Mutational analysis of a minibinder against an NADPH-dependent FMN reductase

The target was an NADPH-dependent FMN reductase from Coriobacteriales.

Target sequence: MEKKNVLIVCGTLRKNGYNLQLANVIKQLIGKRADVSYLDYSELPPMNQDLESPEPASVAAVRGAVRAADGIWFVTPQYNASFPGHIKNLIDWLSRPLPGQGRGSVVITGRKVTVSGAGGRTATTEMRRELGSLLAFVGADVMSEPETGIALSGGSWQTGKLKLSDDDRSALSDQVDAFLEFIA

Starting binder sequence: SELSEEEIEKYKKMLFELAEKGKSLDEAYSKVSGEMDFVAEEYPEVAKELAKAFLEKLKEAKKARKKKQ

The two are predicted to dock like this:
């Protein structure tokens, strides 16, 4: 039986952010138990029904990656007590049926997903709640427990490097174990 | 796209007020994190310089307090 494919969706489009570093730790913890890829959604246009047909190449690429994934792991910062706007735009596209097809063609429906984030004092609690609710609404199968949020320390802020406590690493490892079982 | 000098000075002022009160870097970050999470994630070099400037100001504030005692 082939290895499962975990698609990481990072909520920041900029390099070297804390949430890309968190995504890299998650990939390391997964190790050889699954294949891991990162979604490139940087060229998605703002969702607009006038753009749905013909399907833009960037939308087709994102839909193809989601269709091929056995599990999708969102790793995102918290902006304004919520997830970043470009994540909303991604999900808006993923919630649409393919041109000329019915709702059975919606690529996000039934996809197994989970969420993590690194941020300020609340450890992205509000972002993870809002995103989980949105994903469930559009028909994804959300693993909401266990779920890990990381509260950044001043040491992380001062160095630009994500620092994880032993408890943080244990929680991430538990979420990895659970998610790999969830997508099996 | 890029932070203006005015925005950077706004953040410096907020952080320096916390340094004058003797707050640690962790306490200062926690108090401004709602405004700074965007900067820390999207402009990491600016965030590092703000943290450095905060720590320098904190050292100055502590020296000034000891001289007044």
């Amino acid at each position: 039986m082939e290895k499962k494919n975990v698609l990481i969706v990072c909520g920041t489009l900029r390099k070297n952010g804390y949430n890309l570093q968190l995504a890299n730790v998650i990939k390391q913890l997964i190790g050889k138990r699954a294949d891991v890829s990162y979604l490139d959604y940087s060229e998605l246009p703002p969702m607009n029904q006038d753009l749905e047909s013909p399907e833009p190449a960037s939308v087709a690429a994102v839909r193809g990656a989601v269709r091929a994934a056995d599990g999708i792991w969102f790793v995102t910062p918290q902006y304004n007590a919520s997830f970043p706007g470009h994540i909303k735009n991604l999900i808006d596209w993923l919630s649409r049926p393919l041109p000329g097809q019915g709702r059975g063609s919606v690529v996000i429906t039934g996809r197994k997903v989970t969420v993590s984030g690194a941020g300020g004092r609340t450890a992205t609690t509000e972002m993870r709640r809002e995103l989980g609710s949105l994903l469930a609404f559009v028909g994804a199968d959300v693993m909401s427990e266990p779920e890990t949020g990381i509260a950044l320390s001043g040491g992380s802020w001062q160095t630009g490097k994500l620092k994880l406590s032993d408890d943080d690493r244990s929680a991430l490892s538990d979420q990895v174990d659970a998610f790999l079982e969830f997508i099996a | 796209s890029e932070l203006s000098e005015e925005e950077i000075e706004k953040y410096k002022k907020m952080l320096f007020e916390l340094a004058e009160k003797g707050k640690s870097l962790d306490e200062a970050y926690s108090k401004v994190s709602g405004e700074m999470d965007f900067v820390a994630e999207e402009y990491p070099e600016v965030a590092k310089e703000l943290a450095k400037a905060f720590l320098e100001k904190l050292k100055e504030a502590k020296k000034a307090r000891k001289k007044k005692q």

All structures and outcomes described here were computed predictions, and none was measured in the laboratory.

The first variant carried S30G in helix 2 of the binder, where S30 had hydrogen-bonded through its backbone to target R121. This variant was predicted to preserve affinity, and the parent sequence was retained. Glycine kept the bond, which required no side chain, although binder E42 lost a hydrogen bond to target T12.

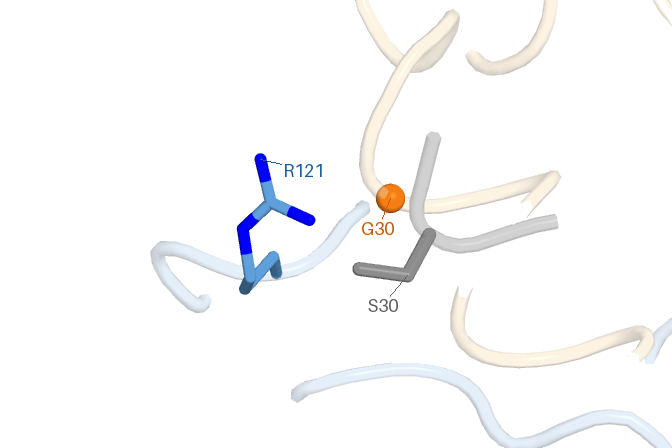
S30G is shown near target R121, with the old side chain in gray, the new one in orange and the target in blue. In every panel, a dashed line is a polar contact in that particular model; the description keeps to bonds found in a majority of the models.

F38D and E42R were introduced together in helix 2. F38 had packed against target Y79, while E42 had formed hydrogen bonds to target T12 and Y79 and a salt bridge to R14. The modelled binder held the target more loosely than the parent sequence did, and both mutations were discarded. The complex could not be placed reliably. Arginine at position 42 may have repelled R14, but its effect could not be separated from the loss of the aromatic ring at position 38.

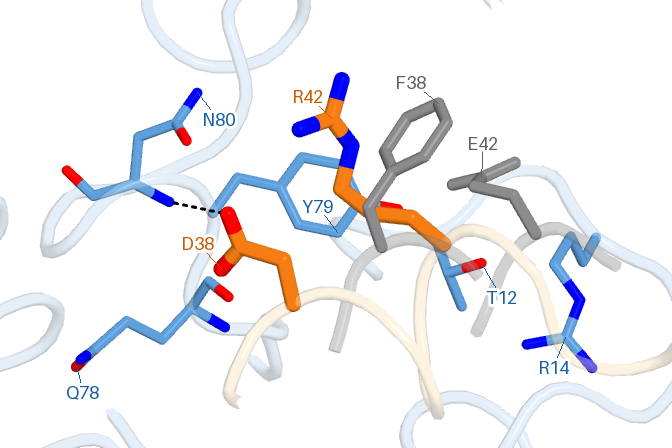
E42R and F38D are shown with target T12, R14, Q78, Y79 and N80.

F38R alone replaced the ring that lay against target Y79. The predicted complex appeared more tightly bound, and this variant became the parent sequence. R38 still packed on Y79, and binder S33 gained contacts with target G120 and R121, although E42 lost its bond to T12 and its salt bridge. Arginine plausibly suited the site because its long chain and flat, charged tip can lie against an aromatic ring.

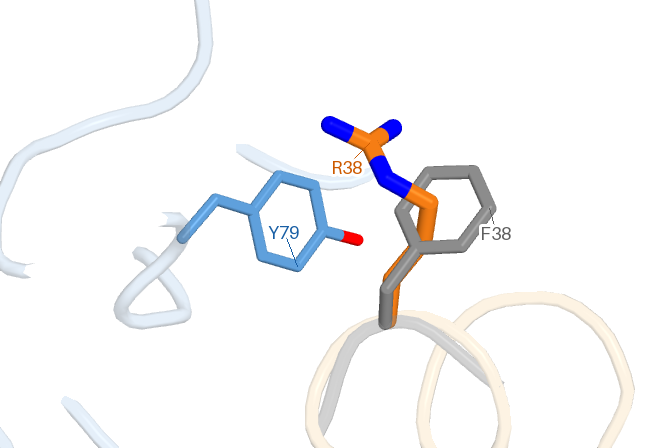
F38R is shown beside target Y79.

The next variant combined E41A in helix 2 with E45D in helix 3. E41 had nestled among target T12, G17, N19, P77 and Y79, hydrogen-bonding to N19 and to the backbone of Y18 and N19, whereas E45 had only grazed R14. When these mutations were introduced, predicted binding declined sharply, and neither was kept. No dependable binding mode emerged. Removal of the E41 carboxylate, a good acceptor for backbone amides, was the likelier cause, though it was not tested alone.

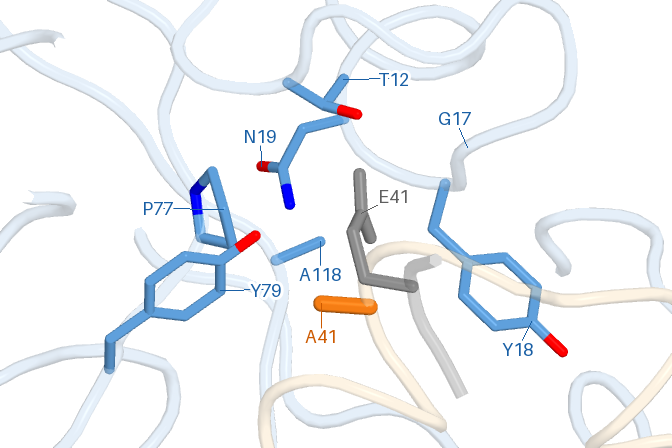
E41A is shown with target T12, G17, Y18, N19, P77, Y79 and A118.

A40M and K48I altered an alanine in helix 2 that scarcely reached target Y18 and a lysine in helix 3 that rested on target T159. The pair was predicted to favor complex formation and was carried forward. M40 packed against target Y18 and W157, and I48 against Q158, T159 and G160, while binder S33 and A47 lost contacts. Added nonpolar packing probably outweighed those losses, although neither mutation could be credited individually.

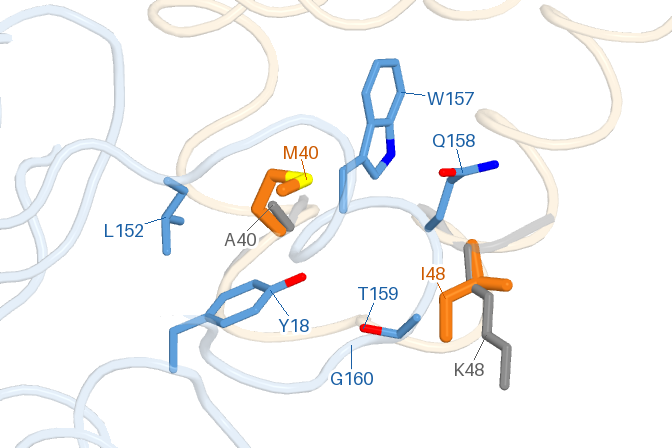
K48I and A40M are shown with target Y18, L152, W157, Q158, T159 and G160.

I48Q then replaced the isoleucine lying across target Q158, T159 and G160. The model rated this a poorer binder than the parent sequence, so I48 stayed. Glutamine hydrogen-bonded to the T159 backbone and touched T159 and G160, but no longer packed on Q158. In this background, the polar bond apparently did not repay the lost packing.

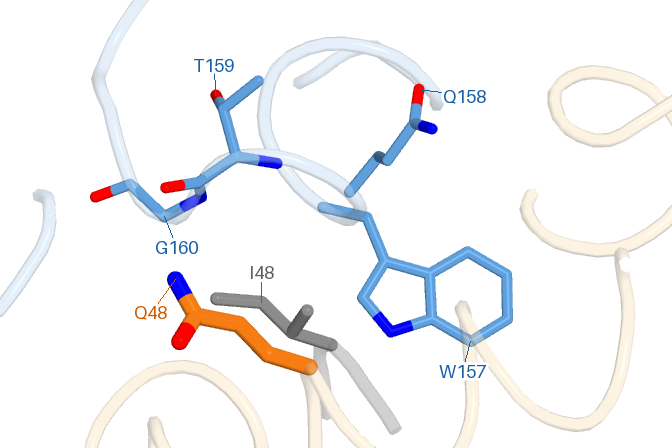
I48Q is shown with target W157, Q158, T159 and G160.

D37T changed a helix 2 aspartate that, in the parent sequence, only brushed target Q78, Y79 and G120. This variant was predicted to lower affinity and was set aside. Threonine made the same marginal contacts, which therefore did not explain the result. The lost charge or the poor fit of a β-branched residue in a helix may have contributed.

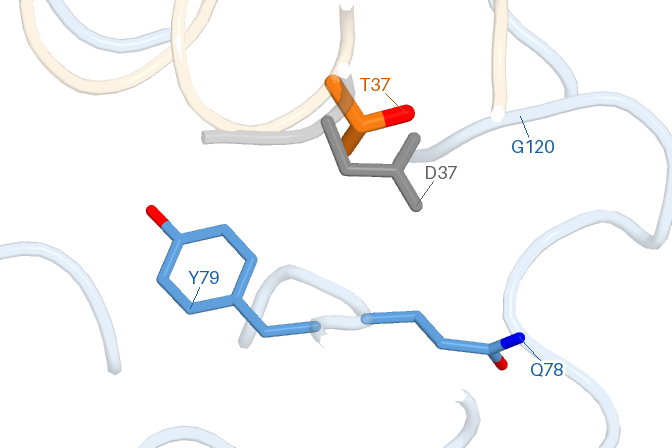
D37T is shown with target Q78, Y79 and G120.

I8V shortened a helix 1 side chain that had no persistent contact with the target. The binder was expected to hold on about as tightly as before, and the parent sequence was unchanged. Valine also stayed clear of the target, consistent with a conservative change outside the interface.

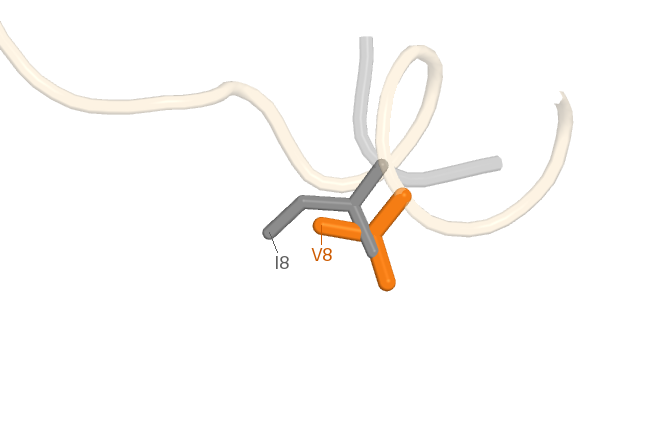
I8V is shown with no target residue near enough to be drawn.

L55A truncated a helix 3 leucine that had packed against target Q158. The modelled complex seemed more loosely bound, and leucine was retained. Alanine made no lasting contact with the target, suggesting that this position needed a side chain long enough to reach Q158.

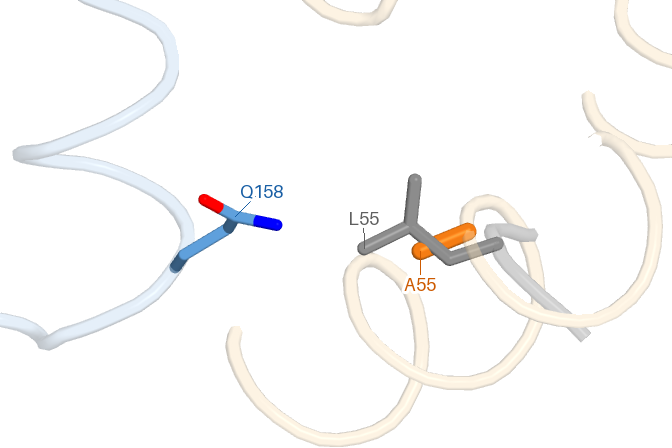
L55A is shown near target Q158.

V32Y, M36L and I48Q were applied together. V32 had made no stable target contact, M36 had packed on target W157, and I48 had covered target Q158 to G160. Predicted binding improved, and all three mutations entered the parent sequence. Y32 remained off the interface, L36 kept the W157 contact, and Q48 bonded to the T159 backbone. Elsewhere, binder Y29 and D37 gained packing on target S153 and G119, respectively, while E42 ceased to pack on R14. Because I48Q alone had been unfavorable, the gain probably arose from one or both helix 2 mutations, perhaps by reseating that helix.

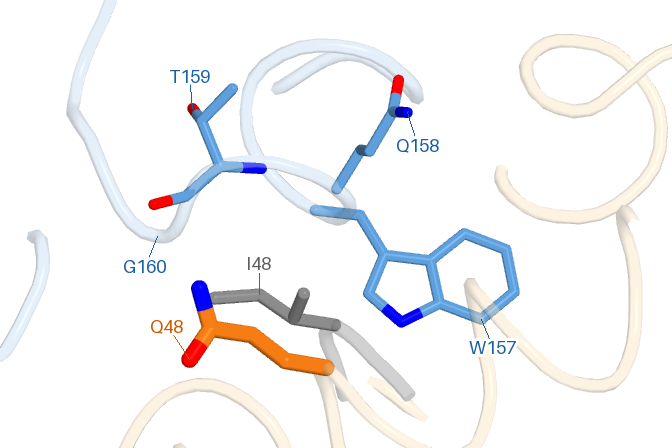
I48Q is shown with target W157, Q158, T159 and G160.

Another variant combined Y29H, P44G and Q48E. Y29, in helix 2, had hydrogen-bonded to the backbone of target G120 and packed on G120, L152, S153 and W157. P44 had lain at the fringe of target R14, and Q48 had bonded to the T159 backbone. The combination was predicted to disfavor complex formation strongly and was rejected. The binder's placement was too uncertain to assign contacts. Histidine may have been too short to replace tyrosine, glycine may have loosened helix 3, and glutamate could not donate a hydrogen bond as glutamine can.

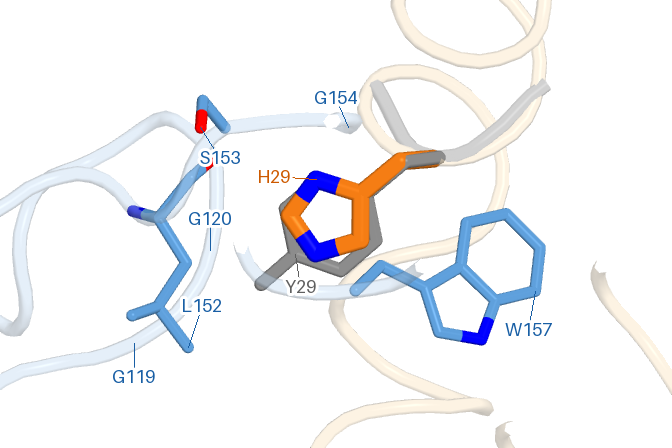
Y29H is shown with target G119, G120, L152, S153, G154 and W157.

R38Y, Q48S and A51E altered residues that had contacted target Y79, the T159 backbone and W157, respectively. The result was computed to be a far poorer binder than the parent sequence, which was retained. No credible arrangement of the complex was obtained. A charged glutamate crowded against W157 was one plausible cause, though the shorter reach of serine and the loss of R38 could also have mattered.

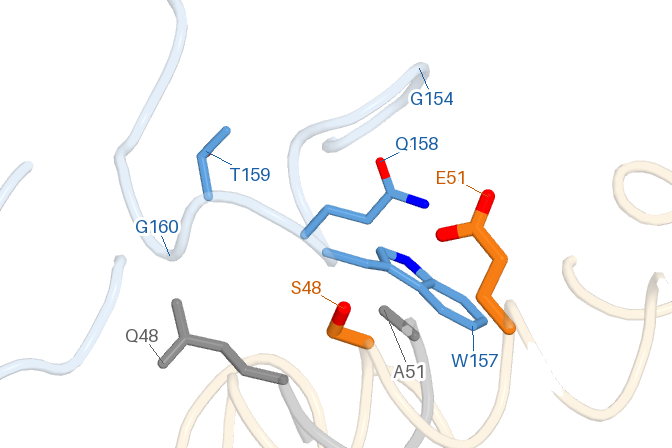
Q48S and A51E are shown with target G154, W157, Q158, T159 and G160.

L25I, S33N and A51R followed. L25, in helix 2, had packed on target G154, W157 and Q158, S33 had bonded to the backbone of target R121, and A51 had sat against W157. This variant was predicted to lower affinity markedly and was not kept. The binder adopted a different pose, in which I25 packed only on W157, N33 had no settled contact, and R51 bonded to the backbone of target W157, Q158 and T159. The bulky arginine may have displaced the binder, so that its new hydrogen bonds came at the expense of the original fit.

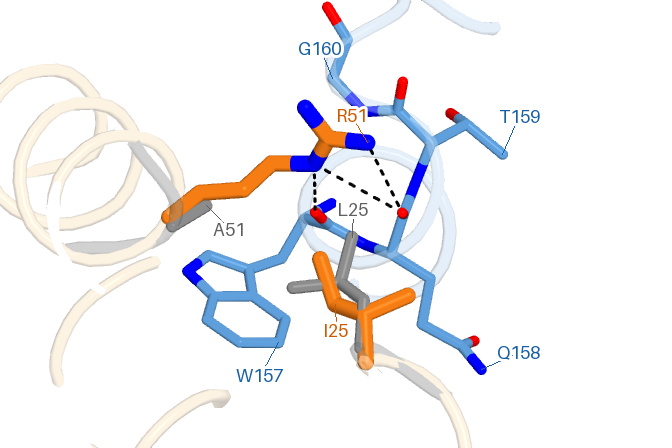
A51R and L25I are shown with target W157, Q158, T159 and G160, with the old binder superimposed on the new pose.

Y29F, R38Y and E41D were combined in helix 2. Y29 had bonded to target G120 and packed around L152 and W157, R38 had lain on Y79, and E41 had bonded to Y18 and N19. The modelled binder held the target much more loosely, and the mutations were dropped. Its position could not be established. Phenylalanine lacked the hydroxyl, and aspartate may have been too short to reach the E41 site, but no mutation was isolated, and R38Y had also appeared in an earlier unfavorable variant.

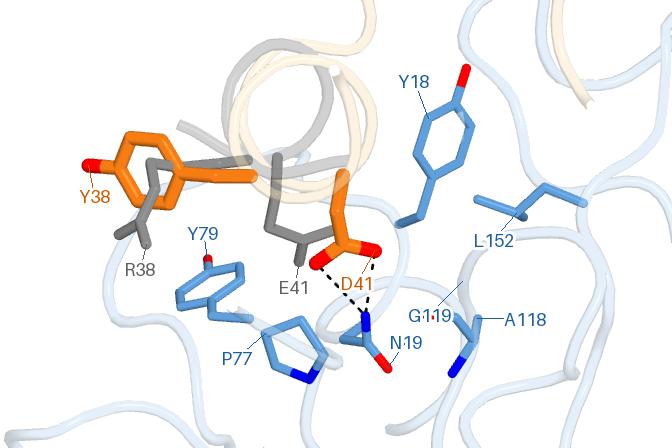
E41D and R38Y are shown with target Y18, N19, P77, Y79, A118, G119 and L152.

L25T, A28V and A47V changed three residues around target W157. L25 had packed on it and on G154 and Q158, A28 had made glancing contact, and A47 had bonded to it through the backbone. The predicted complex seemed far more loosely bound, and the parent sequence stood. The model gave no trustworthy docking. Three β-branched residues may have strained the helices or crowded the tryptophan, and threonine also offered less nonpolar surface than leucine.

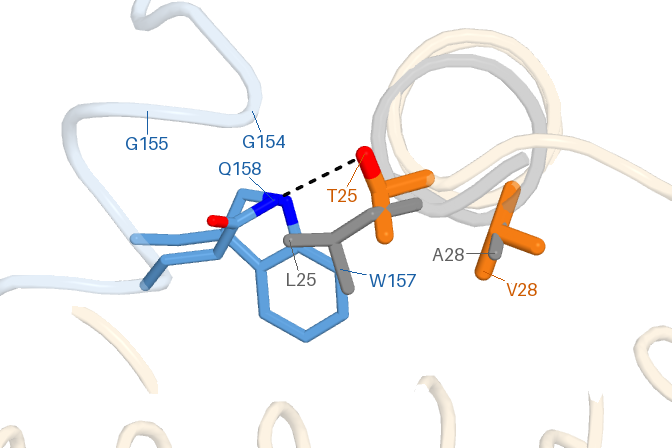
L25T and A28V are shown with target G154, G155, W157 and Q158.

I8V, Y11L and F16A reduced three helix 1 side chains, none of which had touched the target consistently. On their introduction, predicted binding improved, and they were carried forward. The new residues also stayed off the interface, but binder E42 regained its salt bridge with target R14. The effect was presumably indirect, perhaps through repacking of the binder's helices. Since I8V alone had been neutral, Y11L or F16A was the likelier source.

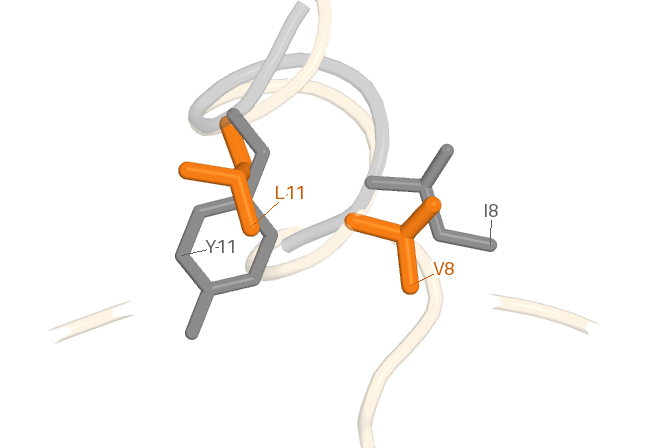
I8V and Y11L are shown with no target residue near enough to be drawn.

This variant was the best overall, with a confidently modelled interface and far better predicted binding than the starting design. It differed from the start by I8V, Y11L, F16A, V32Y, M36L, F38R, A40M and K48Q.

Final binder sequence: SELSEEEVEKLKKMLAELAEKGKSLDEAYSKYSGELDRVMEEYPEVAQELAKAFLEKLKEAKKARKKKQ

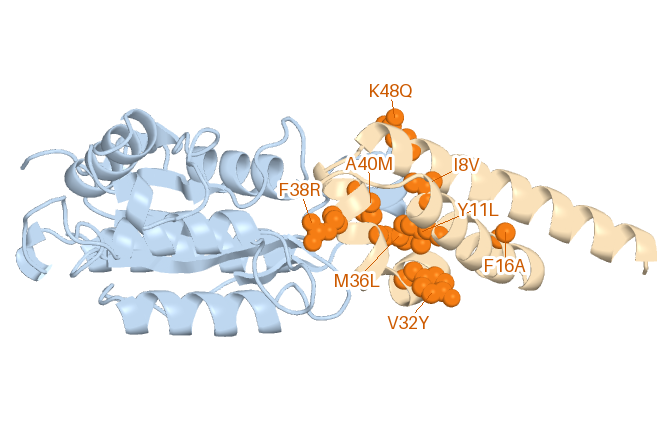
The final complex is shown with the target in pale blue, the binder in pale orange and the mutated side chains as orange spheres.

Taken together, the predictions favored a binder that engaged two regions of the target. Around target W157 and Q158, they favored nonpolar packing from binder L15, L25, Y29, L36, M40 and L55, with alanines at positions 47 and 51 and a hydrogen bond from D26 to the target G154 backbone. At the neighboring loops, they favored glutamate at binder position 41 for target Y18 and N19, glutamate at 42 for R14, arginine at 38 against Y79, and aspartate at 37 beside G119 and G120. Position 48 accommodated isoleucine or glutamine, depending on the background, and smaller helix 1 residues away from the interface were also favored. Shortening L55 and placing threonine at 37 were each disfavored alone. Replacing L25, Y29, E41 or E42, or placing a large charged residue at 51, also appeared best avoided, although that evidence came only from combined mutations.